Mutations at the interface of a nanobody designed against profilin

The starting design is a nanobody (VHH) modelled with its CDR2 and CDR3 loops lying against a helix of profilin from Lacertinae lizards. Nothing here has been assayed: the structures and all effects on binding are a model's predictions.

Target sequence: MNQTQSMLIDGLTRTKHVASAALIRIVDGNILATTPGFNIQSQALVFLQAFFKELLQVRRDGLYFKDRYYKCVRADDHSIYLKGKDNGVILAKTGTFIVVGTYAQGMYPSVCVEAVEKLADYFRAKGN

Starting design: QVQLQESGGGLVQPGGSLRLSCAASGFTFSGAAMSWVRQAPGEGREWVSGIDDSFGDTDYADSVKGRFTIARDNVKNTLYLLMDSLKSDDTAVYYCAKGGRYSNFLDISDYDSWGQGTQVTVSS

Computed backbone of the complex, before any changes:
């Protein structure tokens, strides 16, 4: 299970439009898998609060993450898409997980969205 | 029902221009990935250009880059392809295609609905 989750998260970077990725367990905020060098354990609460407590504020005002501001492109119960100056963060929530993907300069955010959201759908189909 | 209706094809001389249109209905047009795909006689389908609204992403096949421009009008639910500097190699049937949920707009296999096509013929 953990090895499969790591393989799926690492596989997002093979699209060439996902710079880094992680899998957050909703119940406790633990990072279950991450791409190398993407250390977001201290940020997991920010993403949980965005979905569960501050969704309207995020939709209206955007989100501050790792000392950078991100404008909200979309925010609903299942998806939050955030755009910075030359990068961005894509969040997709399932019943069990938040799938996190980032994109960087030169990457298409829409391809990053597709990759992250399809992985979230895969987890939903497995009961998560 | 998803409906895609292409128009604007025709016969044109090398170096000429055409604008293709695709009228779309039966789905939420804004936010859907859309593309133009062409097929020359005896050949497979070739992805030409795609567009996604979420972030304003567009891209083009190398064979048309710099000559073709994709655009969309979300008020009129219409996709466009502006074709300049046409070459005989551009002769094909051009199809409008719609992506499904969470489509990779660069990937021809992610498109799930197609129009009937419009013929573009470039000859002297």

Residues are numbered sequentially along each chain, not by an antibody scheme. In CDR2, F55 lies between the target's strand residues V73 and Y81 and the start of the helix, while D57 and D59 form hydrogen bonds to target S110 and Y108, respectively. CDR3 follows the helix. Its F105 and L106 meet the target's loop residue Y108, and farther along, R101 and D110 form salt bridges with target D121 and K118.

1. The first variant combines N104P and D110K in CDR3. N104 rests against target V111 and E114, and D110 pairs with target K118 while lying near the like charge of E114. The variant is inferior by the score, so the starting design is kept. The model cannot place it reliably, which leaves no new contacts to read. Proline may restrict the loop, and lysine may repel K118, but their effects cannot be separated here.

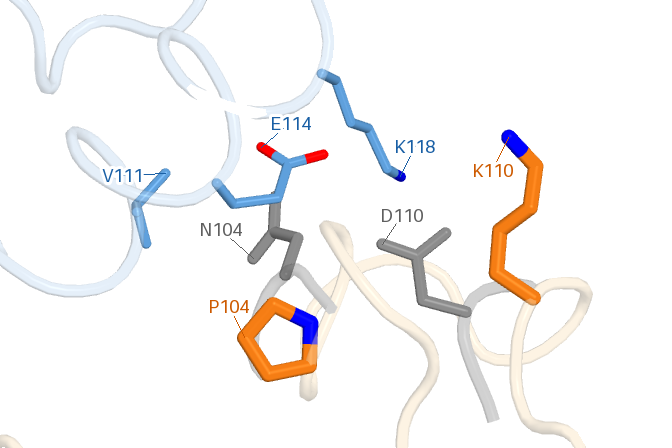
N104P and D110K are laid onto the earlier design's pose, with old side chains in gray, new ones in orange, and target V111, E114 and K118 in blue. The close-ups each come from a single predicted structure, whose polar contacts are dashed; the text follows the consensus of the predictions, so the two can differ.

2. S103H and F105V are made together. S103 only grazes target E114, whereas the ring of F105 lies against target Y108 and V111. By the score, this pair is inferior to the starting design and is dropped. Its placement is uncertain. Valine is probably too short to cover the surface that phenylalanine does, although the larger side chain at 103 could also be responsible.

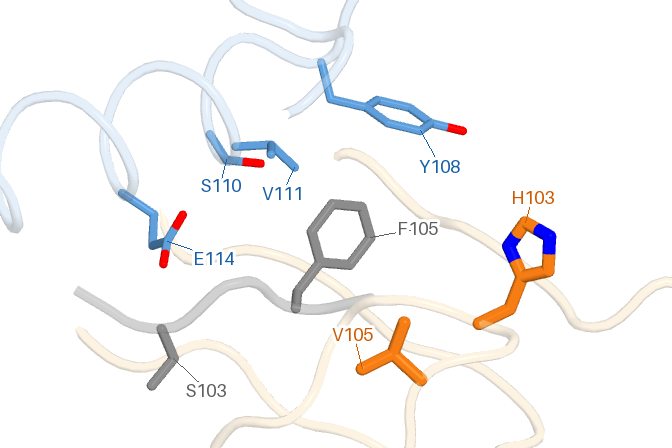
S103H and F105V are overlaid on the earlier pose beside target Y108, S110, V111 and E114.

3. D59F replaces a CDR2 aspartate that both touches target Y108 and forms a hydrogen bond with it. The result is inferior by the score, and D59 stays. No dependable binding geometry emerges. A phenyl ring could in principle stack with tyrosine, but it cannot replace the carboxylate as a hydrogen bond partner, which may be what matters here.

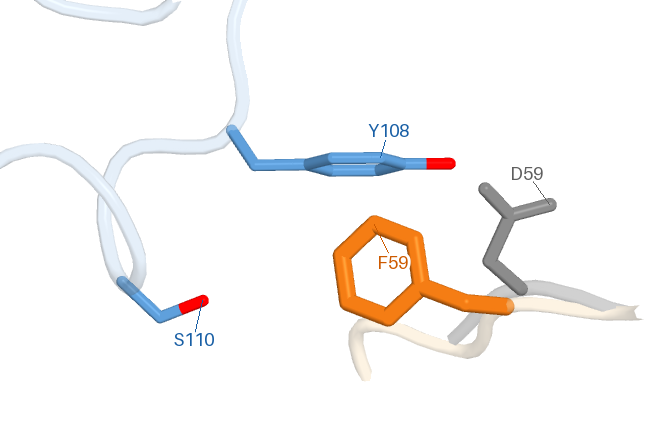
D59F is superimposed on the earlier pose near target Y108 and S110.

4. S103A removes the hydroxyl from the CDR3 serine that skims target E114. This variant is superior by the score and becomes the best design so far. Alanine makes the same marginal contact, so the contacts do not explain the gain. An effect on the loop's preferred shape is one possibility.

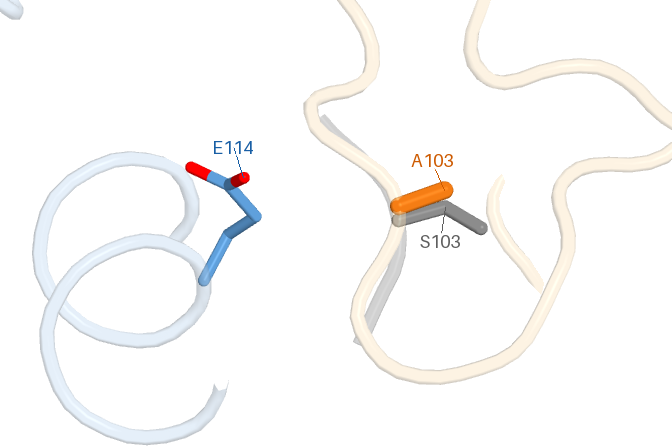
S103A is shown beside target E114.

5. With A103 carried forward, D110W puts a large aromatic side chain in place of the aspartate that bridges to target K118. The variant is far inferior by the score and is set aside. The model finds no convincing way to seat it. Removing the acid should relieve repulsion from target E114, but the lost salt bridge, the added bulk or both apparently cost more.

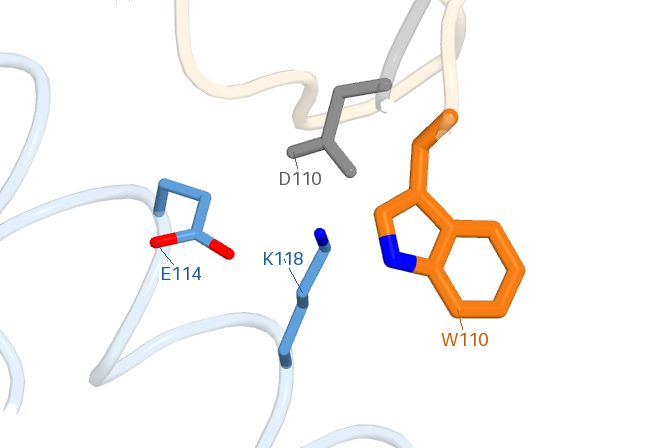
D110W is laid onto the earlier pose with target E114 and K118.

6. D59E and Y102N alter both contact loops. D59 is hydrogen bonded to target Y108, and Y102 lies along target E114 and E117 on the helix. By the score the combination is far inferior to the best design so far, and neither mutation is kept. Its position on profilin is unresolved. The longer glutamate may misplace its carboxylate, and asparagine offers much less surface than tyrosine; either could account for the loss.

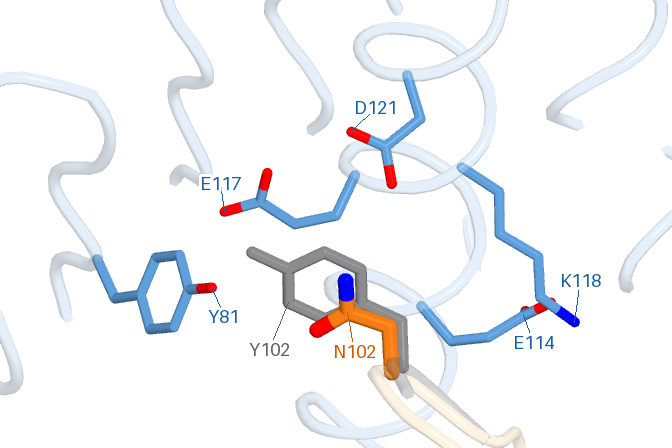
Y102N is overlaid on the earlier pose among target Y81, E114, E117, K118 and D121.

7. L106H changes a CDR3 leucine that, in the best design so far, touches both Y108 and V111 of the target. It proves far inferior by the score, so leucine remains. The predicted complex is too uncertain to supply contacts. A polar imidazole is probably a poor substitute for an aliphatic side chain on this largely nonpolar patch.

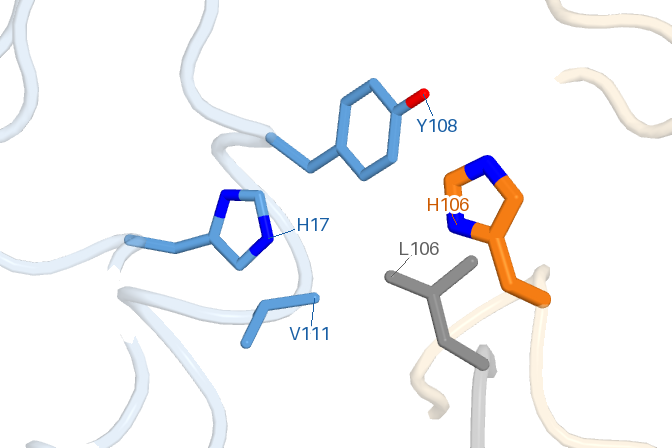
L106H appears with target H17, Y108 and V111.

8. D52G and S54V are combined in CDR2, where D52 sits against target S110 and S54 just reaches target V73. The pair is superior by the score and joins A103 in the best design so far. G52 retains only a faint contact with S110, while V54 settles against target V73 and Y81. Binder F55 leaves S110 and reaches target I90 and Y103, Y102 trades target E114 for D121, and T58 loses its backbone hydrogen bond to target Y108. Fuller nonpolar coverage of the strands is a plausible cause, though neither mutation can be credited alone.

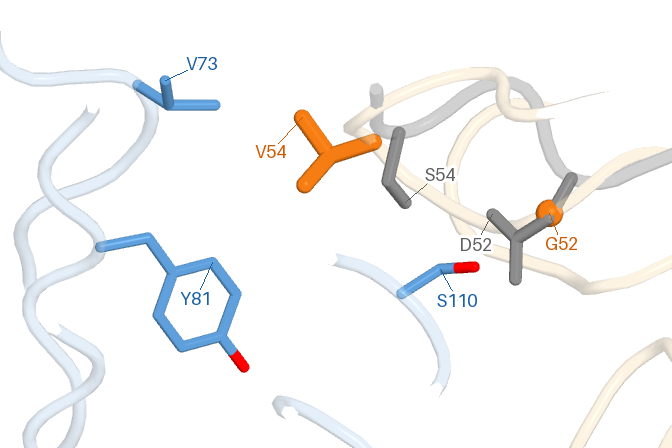
D52G and S54V are shown with target V73, Y81 and S110.

9. G52D restores the aspartate at a position now scarcely touching target S110, and D110Y replaces the partner of target K118. This variant is far inferior by the score and is not retained. It has no trustworthy placement. Loss of the salt bridge would fit the result for D110W, but the reversion at 52 may contribute.

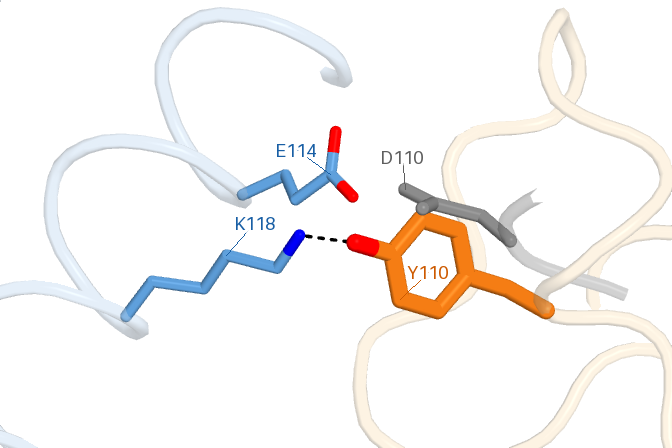
D110Y is drawn beside target E114 and K118.

10. T58I exchanges a CDR2 threonine in light contact with target Y108 for another beta-branched residue. The variant is about equal by the score, and the best design so far keeps T58. Isoleucine is just as peripheral. The contacts of F55 with target Y103 and of Y102 with target D121 disappear, suggesting that neither carries much weight.

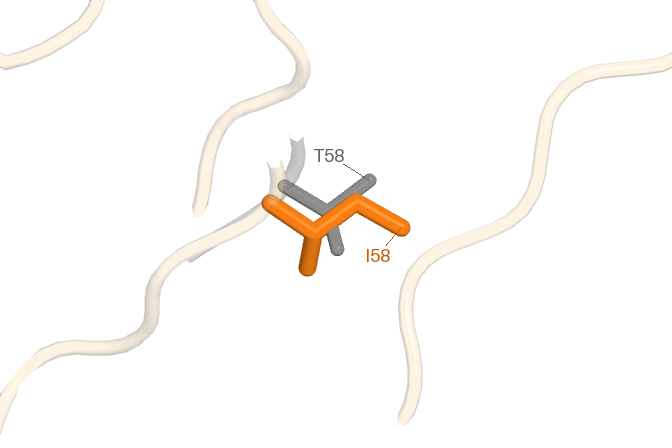
T58I is shown with no target residue near enough to be drawn.

11. D110K, now made alone, reverses the charge that pairs with target K118 and lies near target E114. By the score it is far inferior, and the aspartate is retained. The new lysine sits close to K118, so repulsion takes the place of a salt bridge. Other contacts shift too: F105, for example, moves off target V111 and gains S110, and F55 reaches target K83. Every variant that replaces D110 has lost ground, which suggests that attraction to K118 outweighs the nearness of E114.

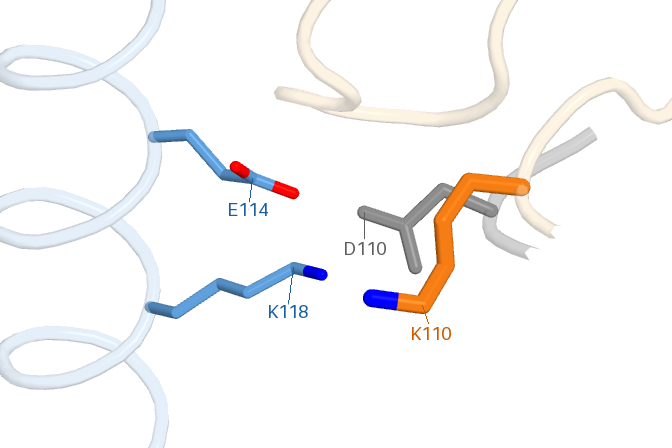
D110K is shown with target E114 and K118.

12. L106Y places a phenol ring where leucine meets target Y108 and V111. The mutation is far inferior by the score and is discarded. The model does not settle on a reliable complex. Tyrosine and histidine both bring flat rings with polar groups, so the site may need the shape of leucine as well as its nonpolar character.

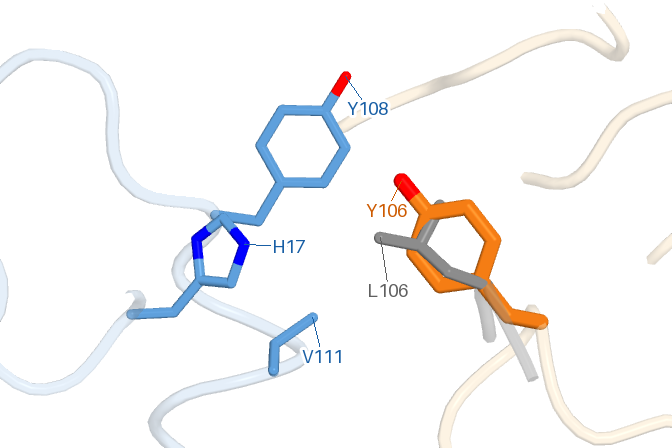
L106Y is drawn near target H17, Y108 and V111.

13. D57N converts a CDR2 carboxylate to an amide. D57 leans on target Y108 and forms hydrogen bonds to both the backbone and the side chain of target S110. Despite the similar size, the variant is far inferior by the score, and D57 stays. No new contacts can be assigned with confidence. Target S110 lies at the start of the helix, where exposed backbone NH groups favor a negatively charged acceptor, a role that asparagine probably fills poorly.

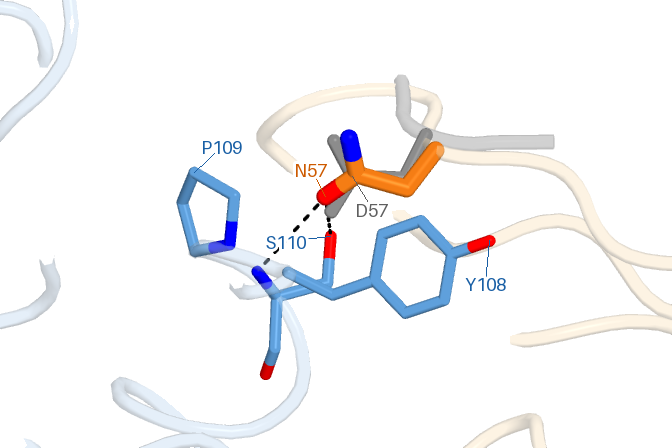
D57N appears beside target Y108, P109 and S110.

14. N104V and F105Y change neighboring CDR3 residues, the first touching target V111 and E114 and the second Y108 and V111. The pair is far inferior by the score and is not carried forward. The nanobody adopts a different pose: V104 lies against target V73, Y81, P109 and S110, with a backbone hydrogen bond to S110, and Y105 meets V73. CDR3 thus occupies the patch that CDR2 held. The original arrangement may tolerate one or both mutations poorly.

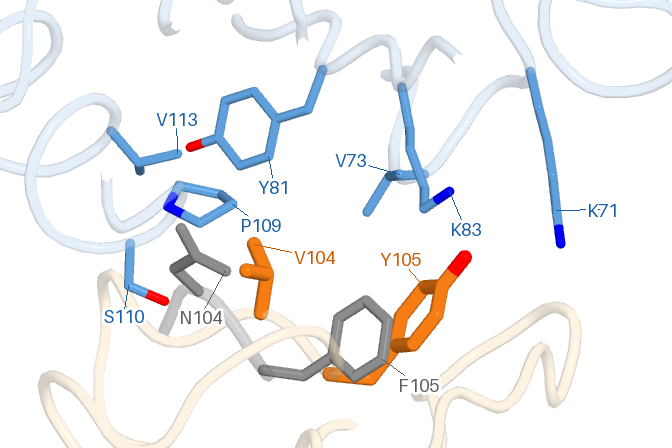
N104V and F105Y are shown with the old binder laid onto the new pose, near target residues including V73, Y81, P109 and S110.

15. D53G removes a CDR2 side chain that rests on target S110, and N104H replaces the asparagine against target V111 and E114. This variant is superior by the score, and both mutations are kept. G53 only brushes S110, while H104 keeps the partners that asparagine had. D57 gains packing against target P109 and S110, F105 also reaches S110, and Y102 loses target D121. Glycine may let the loops close around the start of the helix, or histidine may fit its surface better; the two are not tested separately.

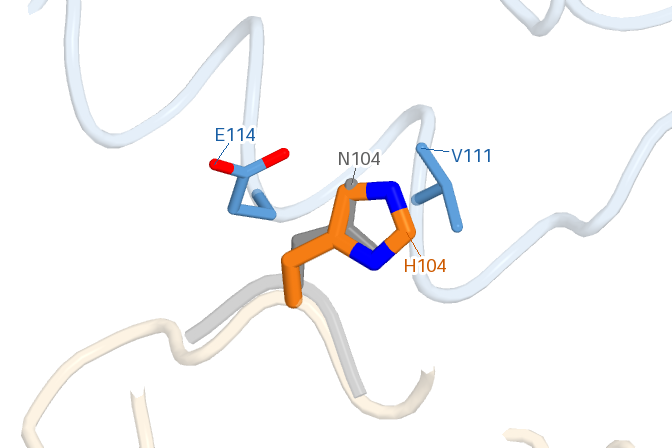
N104H is shown against target V111 and E114.

The best design overall carries D52G, D53G, S54V, S103A and N104H. It is far superior to the starting design by the score, and its interface is predicted with confidence.

Final design: QVQLQESGGGLVQPGGSLRLSCAASGFTFSGAAMSWVRQAPGEGREWVSGIGGVFGDTDYADSVKGRFTIARDNVKNTLYLLMDSLKSDDTAVYYCAKGGRYAHFLDISDYDSWGQGTQVTVSS

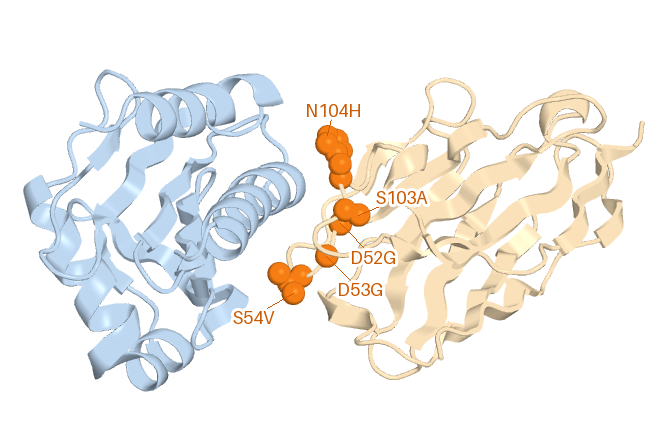
The whole final complex shows the target in pale blue and the binder in pale orange, with side chains that differ from the start as orange spheres.

The predictions favor a binder that covers two largely nonpolar patches on this profilin. V54 and F55 lie over target V73 and Y81, with F55 extending to I90, Y103, P109 and V113, while F105 and L106 together cover target Y108 and V111. Around these patches, the model favors aspartate at binder position 57 for target S110, at 59 for target Y108, and at 110 for target K118. Y102 and H104 lie along the helix, and R101 pairs with target D121, although R101 and F55 are never varied. Alanine is preferred to serine at 103, and glycines at 52 and 53 are favored in combination with their accompanying mutations. For predicted binding, the changes to avoid are removing the charge at 57, 59 or 110, putting a polar ring at 106, and, on the weaker evidence of paired mutations, replacing Y102 or F105.